# Fitting a minibinder to an HD domain-containing protein

How does a small protein grip a surface where greasy side chains lie among charged ones? Covering nonpolar groups is favorable, but covering a charge means stripping away its water and offering something in return. Our target, an HD domain-containing protein from Eubacteriales, poses this problem with a patch of I116, V117 and M120, bordered by aspartates, lysines and arginines.

Target sequence: MIRKAEIDTLPRCQKIFEHPLYKKHFGNLQKLEADRIFCRHTFEHFMDVARIAYIMNLEKGLGISREIIYATALLHDIGRDEQYENGTPHDKASADISRCILPECGFNDDEIDLIIVAIMSHRGSGKLSDKMTLSEIIYIADKASRQCFMCKAQDECNWSMDKRNLEINI

Starting binder: GMTRAERLEEQIRRLFALYLRVKAADGADSSMARAIREALLNFILSKSDPDYDPELYADVLREIQ

Here is the predicted structure of the unmutated complex.
């Protein structure tokens, strides 16, 4: 018998998901991708990113809050509906939407700054031996979450071969 | 309420202030300073953005590049 009380909840992340602005953009995104044959931006994808990033956080001893990692994962691509509809860069759209949502979900200014930096930064500027940041684990988790070895659109995919996940990973 | 362009400018100015504090505390090569610098560049230099105006942020660009 599994007891529900043994599994932590993420109340502030729940508030993000229930926020009217999140529901609007997430709903739009699902409609816009309904017939997409390539990698979709589903809730399952956002949660995969969160879980992979949190596993990395634990294994590397980074000490980043679970709620921060999960919030960032839930928000990092939320603005893709605007990119589809009007060409706005999705990272900027996601950051703008997140700035509107996060204060109403109980995140303080320092937490919000950290999340926005992660949404707007890209891996590729890291130095050898530096401790990994939220930005880096979210970026790595986002790429690692795609199970290219079972993807039915592999022949049509634009990812370079070295980017693709051709083996089971984290 | 603020427009999207005004919110974007406020975010850039806020992150620039954060960058200066992190740079002073931990140095420009710290992981966090580099992450903020990358975020600022991505905010400012996204040419496809309808609000693209890098001249508005010349001071920021001089400091972080």
């Amino acid at each position: 018998m599994i007891r529900k009380a043994e599994i932590d909840t993420l109340p502030r992340c729940q508030k993000i998901f229930e926020h009217p602005l999140y529901k609007k953009h997430f709903g739009n995104l699902q409609k816009l991708e309904a017939d997409r044959i390539f990698c979709r931006h589903t809730f399952e994808h956002f949660m995969d990113v969160a879980r992979i990033a949190y596993i990395m956080n634990l294994e590397k001893g980074l000490g980043i809050s679970r709620e921060i990692i999960y919030a960032t994962a839930l928000l990092h691509d939320i603005g893709r509906d605007e990119q589809y509809e009007n060409g706005t860069p999705h990272d900027k759209a996601s950051a703008d939407i997140s700035r509107c949502i996060l204060p109403e979900c109980g995140f303080n200014d320092d937490e919000i700054d950290l999340i926005i930096v992660a949404i707007m930064s890209h891996r590729g500027s890291g130095k050898l031996s530096d401790k990994m940041t939220l930005s880096e684990i979210i970026y790595i988790a986002d790429k690692a979450s795609r199970q290219c070895f079972m993807c039915k659109a592999q022949d049509e995919c634009n990812w370079s071969m070295d980017k693709r996940n051709l083996e089971i990973n984290i | 309420g603020m427009t999207r362009a005004e919110r974007l400018e406020e975010q850039i100015r806020r992150l620039f202030a954060l960058y200066l504090r992190v740079k002073a505390a931990d140095g420009a090569d710290s992981s966090m300073a580099r992450a903020i610098r990358e975020a600022l560049l991505n905010f400012i230099l996204s040419k496809s953005d309808p609000d693209y105006d890098p001249e508005l942020y010349a001071d920021v660009l001089r400091e972080i590049q």

The binder has 65 residues, so any higher residue number belongs to the target. It meets the site with two helices and a loop. Each mutant is compared with the working design, the best one so far. Nothing here is measured: the structures and all effects on binding come from computation.

## Helix 2 and the nonpolar patch

We begin with M32→Q, on the binder's helix 2, where methionine rests against the target's L114. The replacement is predicted to be beneficial, and we keep it. Glutamine only grazes L114, V117 and T133, while on helix 1, R7 gains packing against D96. A polar side chain may suit this edge of the patch, though the contacts offer little explanation.

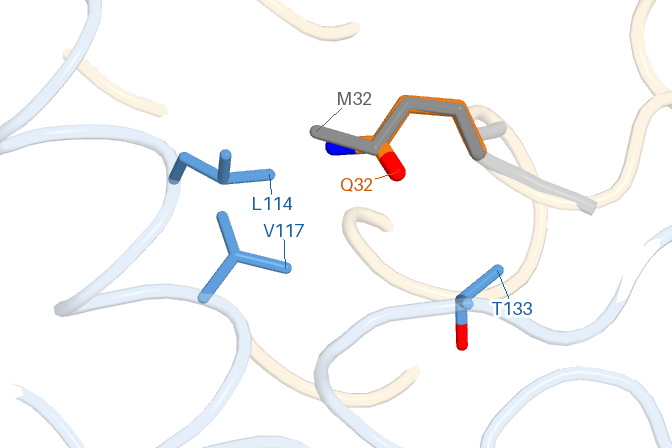
M32→Q beside L114, V117 and T133, with the old side chain gray, the new one orange and the target's residues blue. Only one of the repeated predictions is pictured each time, with dashes for its possible hydrogen bonds; the description keeps to bonds found in a majority of the models.

Next comes S31→R + A35→E + N42→Y + F43→L. S31 and A35 make only light contact, N42 hydrogen-bonds to the backbone of M120, and F43 lies against K92, A95, I116 and M120. Together they are predicted to be deleterious. The binder shifts, with R31 forming a salt bridge to E136, E35 approaching that same acid, and Y42 bonding to D91. Of the phenylalanine's partners, L43 retains only M120. Lost packing is a plausible cause, but we cannot single out one replacement.

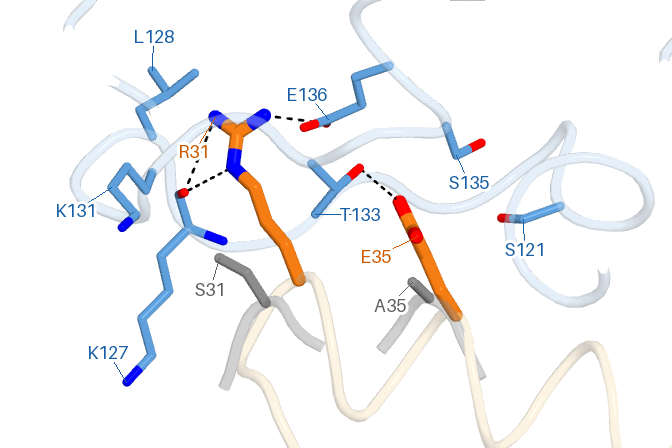
S31→R and A35→E, with target residues including S121, K127, T133 and E136.

Now take A35→V + E38→S + N42→S + S46→D. A35 skims V117, S121 and S135, and the loop's S46 skims P89 and K92, while E38 and N42 bond to the backbones of H122 and M120. The prediction is strongly deleterious. V35 gains packing and D46 pairs with K92, but both backbone hydrogen bonds disappear. The serines are probably too short to reach, which may outweigh the gains.

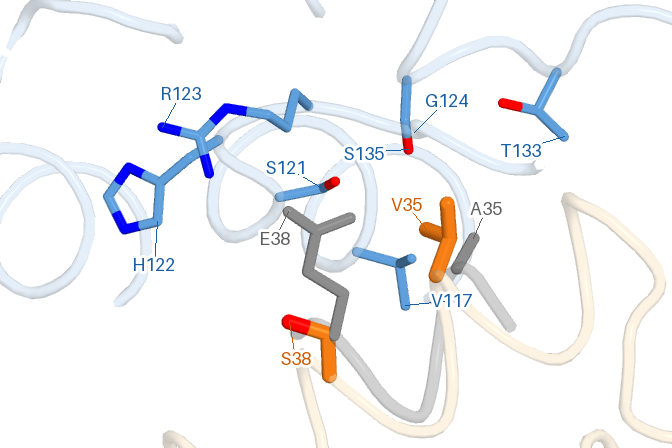
A35→V and E38→S, with the target's V117, S121, H122 and S135.

## Helix 1 beside R99

E10→Y changes a glutamate that has no lasting contact with the target. This one is predicted to be beneficial and joins Q32 in the working design. Tyrosine merely brushes R99 and D109, but R7 now lies against R99 and C100, and Q11 bonds to D113, while a few packing contacts elsewhere fade. Removing a negative charge near the target's aspartates may help helix 1 settle.

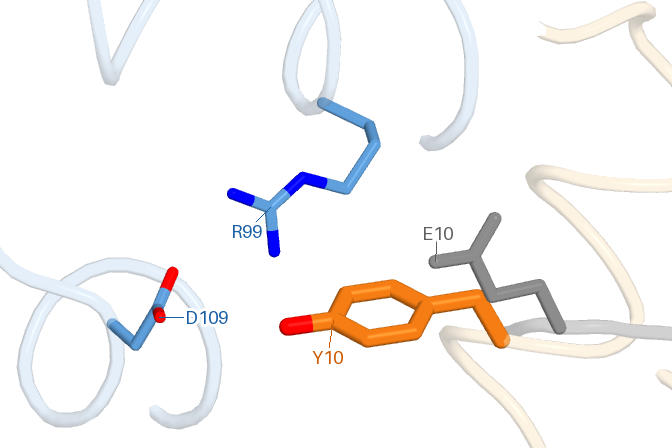
E10→Y with the target's R99 and D109.

## Facing the target from S121 to D130

In the working design, S31 hydrogen-bonds to D130 through both its side chain and its backbone. What about S31→V? It is predicted to be strongly deleterious. The binder adopts a different pose, with V31 against P89. Valine has no hydroxyl to offer the aspartate, so we may have removed a polar anchor.

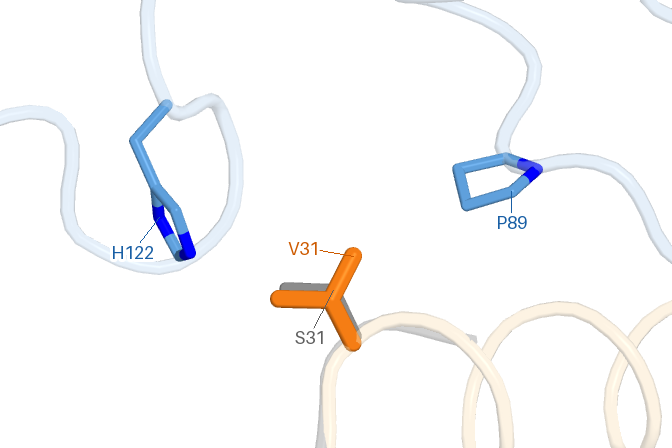
S31→V in superposed binders, with the target's P89 and H122.

R34→Y replaces an arginine that leans on S125 and bonds to its backbone. The change is predicted to be neutral, so R34 stays. The ring lies along G124, S125 and G126, and the binder's D29 and S31 gain bonds to the backbone of K127, while helix 1 gives up some contacts. This loop appears to accept either side chain.

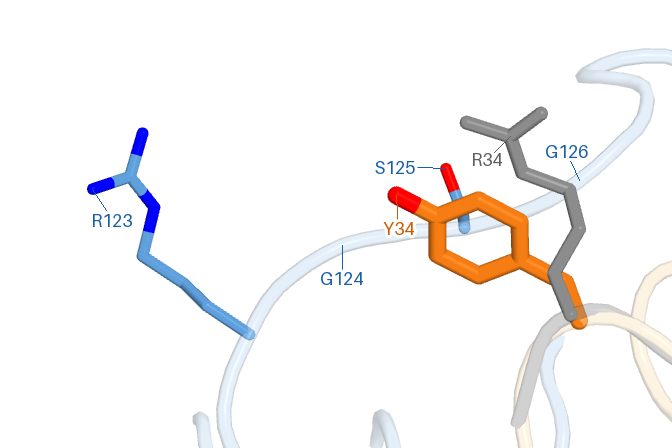
R34→Y alongside target residues R123 to G126.

With E38→V, we alter a glutamate that both touches S121 and hydrogen-bonds to it. A large deleterious effect is predicted. Valine still touches S121, but the bond is gone and helix 1 rearranges its contacts. Together with the earlier serine, this suggests that the position needs reach and a hydrogen-bond acceptor.

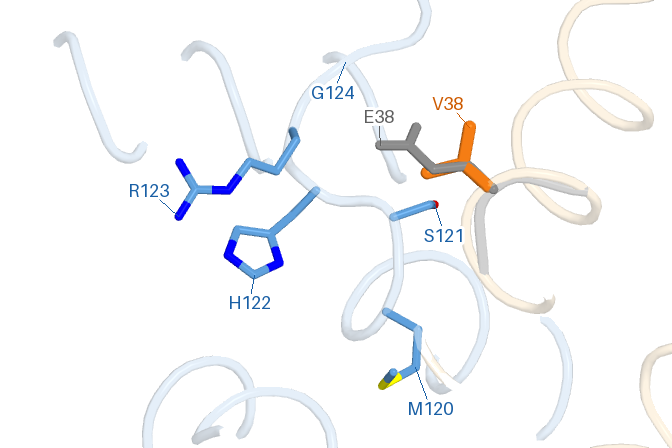
E38→V with target residues M120 to G124.

D26→K reverses a charge at the end of helix 1, where aspartate only glances off the target's K127. The reversal is predicted to be highly deleterious. The binder docks differently, and K26 finds no steady partner. Repulsion from K127 is conceivable, but so faint a contact does not explain so large an effect.

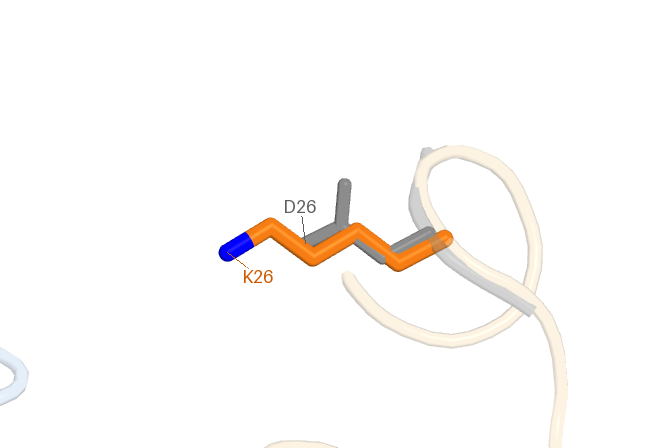
D26→K in superposed binders, with no target residue near enough to draw.

## The middle of the interface

Consider R14→Y + L15→G + Q32→F + E38→Y. R14 forms salt bridges with D110 and D113, L15 covers D113 and V117, Q32 sits lightly by L114, and E38 bonds to S121. This combination is predicted to be severely deleterious, and no reliable binding mode emerges. It removes charge pairing and nonpolar bulk at once, and glycine tends to loosen a helix, so there are several suspects.

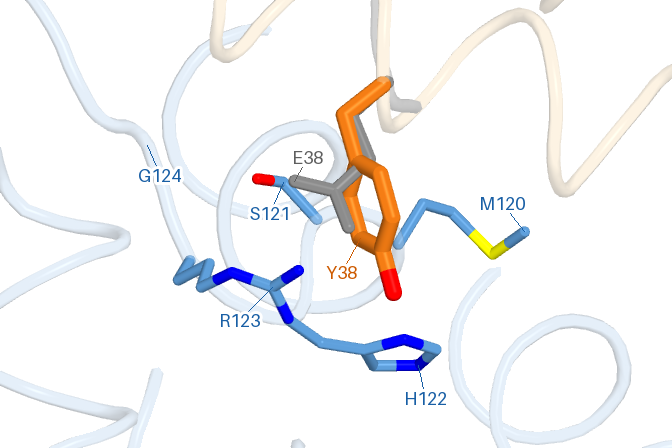
E38→Y overlaid on the working design, with target residues M120 to G124.

A39→I enlarges an alanine that sits against V117 and M120. Isoleucine is predicted to be strongly deleterious, leaving the binder's placement uncertain. Its chemistry matches these neighbors, so the likely trouble is size: a branched side chain could hold helix 2 away from the surface.

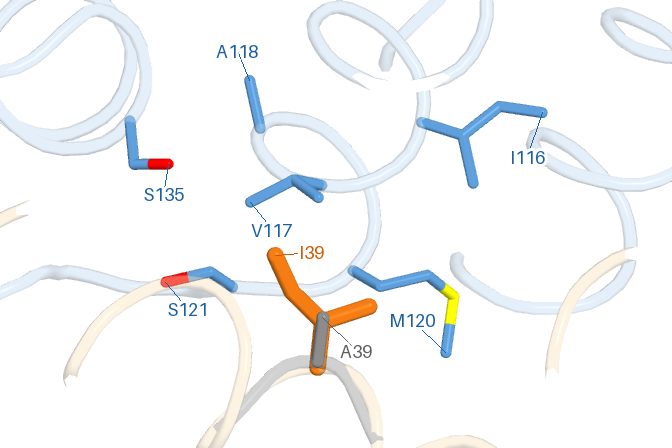
A39→I overlaid on the working design, with target residues including V117 and M120.

Q11→E concerns a glutamine that bonds to both R99 and D113 and touches I116. Here the predicted effect is very deleterious, with no dependable model of the complex. An amide can accept a hydrogen bond from arginine and donate one to aspartate. Glutamate keeps the shape but loses the donor, and presumably repels D113.

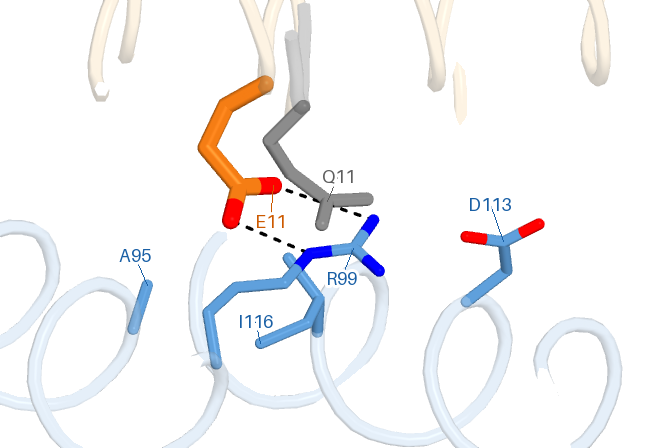
Q11→E among the target's A95, R99, D113 and I116.

R14→F tests the arginine alone, which lies against D109 and D113 and pairs with D110 and D113, despite the nearby positive charge of R99. The mutant is predicted to be sharply deleterious and cannot be placed with confidence. An aromatic ring, here as with the earlier tyrosine, probably leaves this acidic cluster without the countercharge it needs.

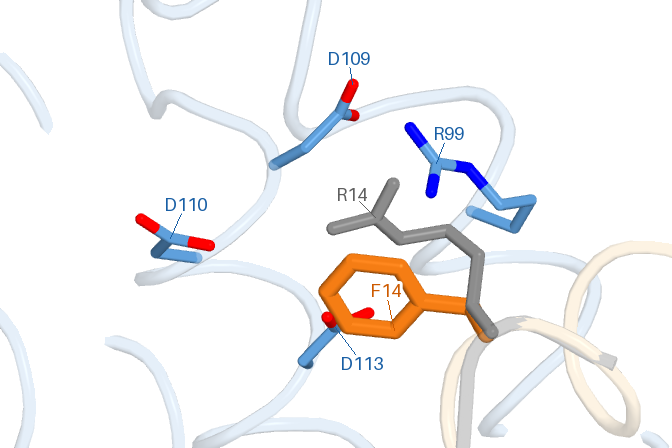
R14→F overlaid on the working design, with the target's R99, D109, D110 and D113.

Next door, L15→M exchanges the leucine over D113 and V117 for an unbranched chain. We get a deleterious prediction, though a less severe one. Methionine contacts I116 and V117, while R7 loses its packing on R99 and C100, and Q11 its bond to D113. Those losses also accompanied the neutral R34→Y, so they explain little. Leucine's more compact shape may simply fit better.

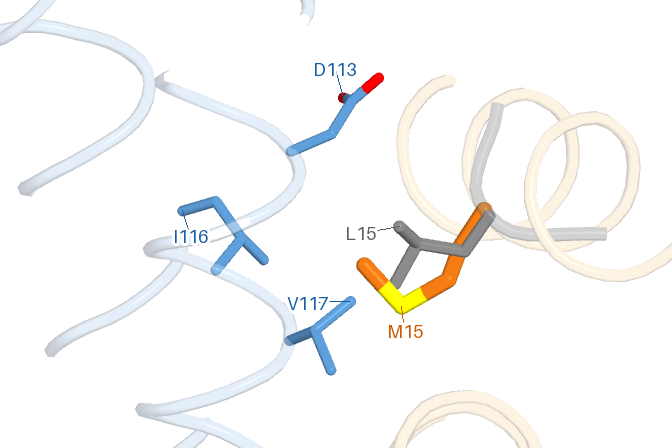
L15→M with the target's D113, I116 and V117.

## The polar border

Q11→N + D29→E + S46→D + S48→T shortens the glutamine between R99 and D113 and changes three loop residues. D29 hovers near G126, K127 and D130, S46 near P89 and K92, and S48 near G87 and P89. The set is predicted to be beneficial, and all four enter the working design. N11 keeps the bond to R99, D46 forms a salt bridge with K92, and E29 and T48 remain peripheral. E38 gains packing on H122, while A39 loses it on V117. The salt bridge is an attractive explanation, but it is never tested alone and also appeared in an earlier deleterious combination.

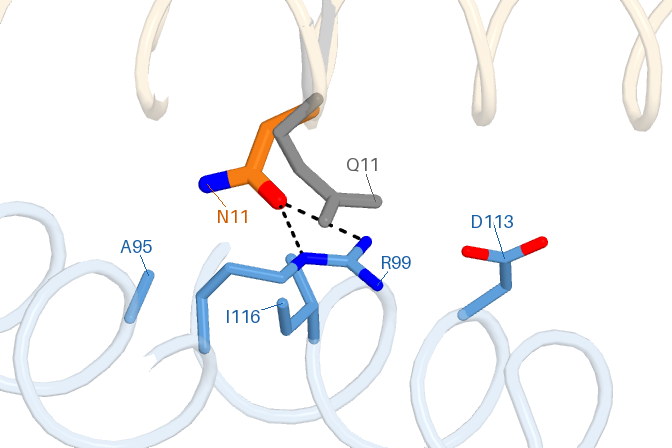
Q11→N with the target's A95, R99, D113 and I116.

On this background we revisit S31→V, with serine still bonded to D130. The replacement is predicted to be deleterious, by less than before. V31 now rests against T133 and E136, and R14 loses a salt bridge to D109. On both backgrounds the bonds to D130 vanish, which supports a role for the hydroxyl.

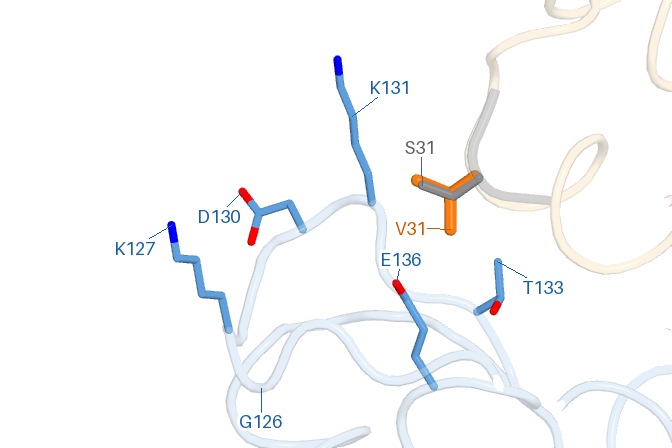
S31→V with target residues including D130, T133 and E136.

R21→A trims a helix 1 arginine that makes only passing contact with D110. The predicted effect is neutral, and we retain R21. Alanine has no steady contact with the target. Unlike R14, this arginine seems too loosely engaged to contribute much.

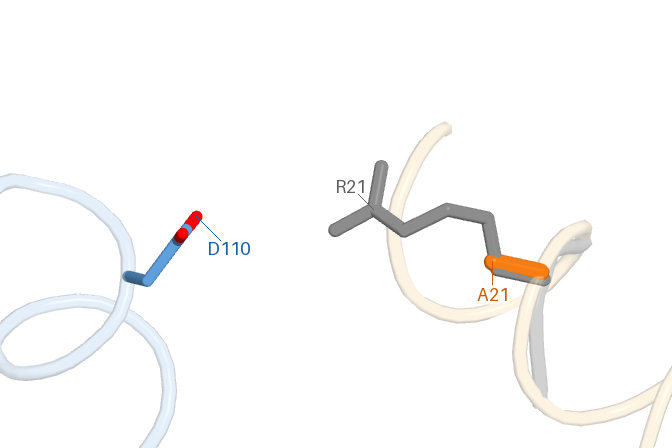
R21→A with the target's D110.

Now N11→D + A35→L + E38→Q + D46→Q. N11 bonds to R99, A35 skims V117, E38 bonds to S121 and the backbone of H122, and D46 pairs with K92. The mutant is predicted to be strongly deleterious. In a different pose, L35 lies against V117, A118 and T133, while D11, Q38 and Q46 lose the polar links their predecessors made. An acid at 11 echoes Q11→E, but the blame cannot be apportioned.

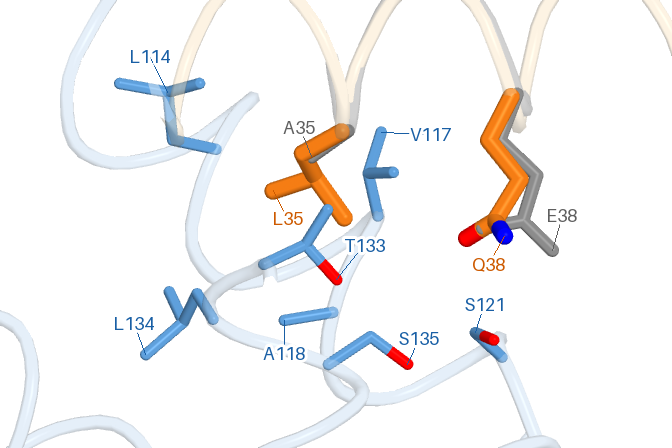
A35→L and E38→Q in superposed binders, with target residues including V117, A118, S121 and T133.

## What the site asks for

The best design carries E10→Y + Q11→N + D29→E + M32→Q + S46→D + S48→T. It is predicted to bind far better than the starting design, with a confidently modelled interface.

Final binder: GMTRAERLEYNIRRLFALYLRVKAADGAESSQARAIREALLNFILDKTDPDYDPELYADVLREIQ

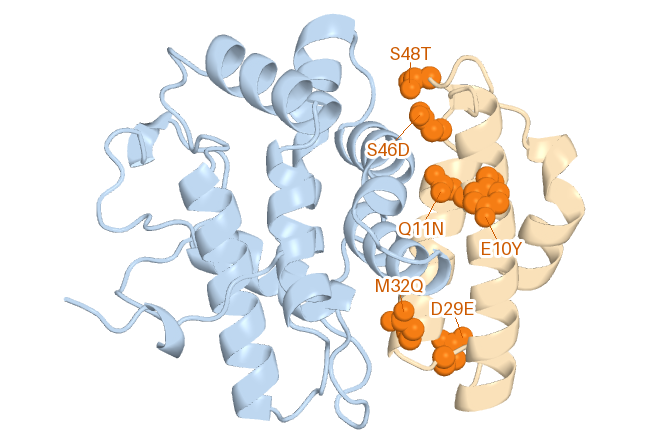
The final complex, with the target pale blue, the binder pale orange and the side chains that differ from the start as orange spheres.

The predictions favor a closely fitted nonpolar center. L15, I36, A39 and F43 cover the target's I116, V117 and M120, with leucine preferred to methionine at 15 and a small side chain at 39. The case for I36 and F43 rests mainly on their contacts, since neither is replaced alone.

Along helix 1, they favor arginine at 14 for D109, D110 and D113, a neutral amide at 11 for R99, and tyrosine at 10, which in the final model lies against R99 and bonds to D109. R4 and R7, never varied, pair with D96. Along helix 2, they favor serine at 31 for D130, glutamine over methionine at 32, and glutamate at 38 for S121 and H122, with N42 reaching the backbone of M120. In the loop, D46 and D49 meet K92, though their individual worth is untested.

Positions 21 and 34 show some freedom. The predictions argue against an acid at 11, an aromatic ring at 14, lysine at 26, valine at 31 or 38, and extra bulk at 39.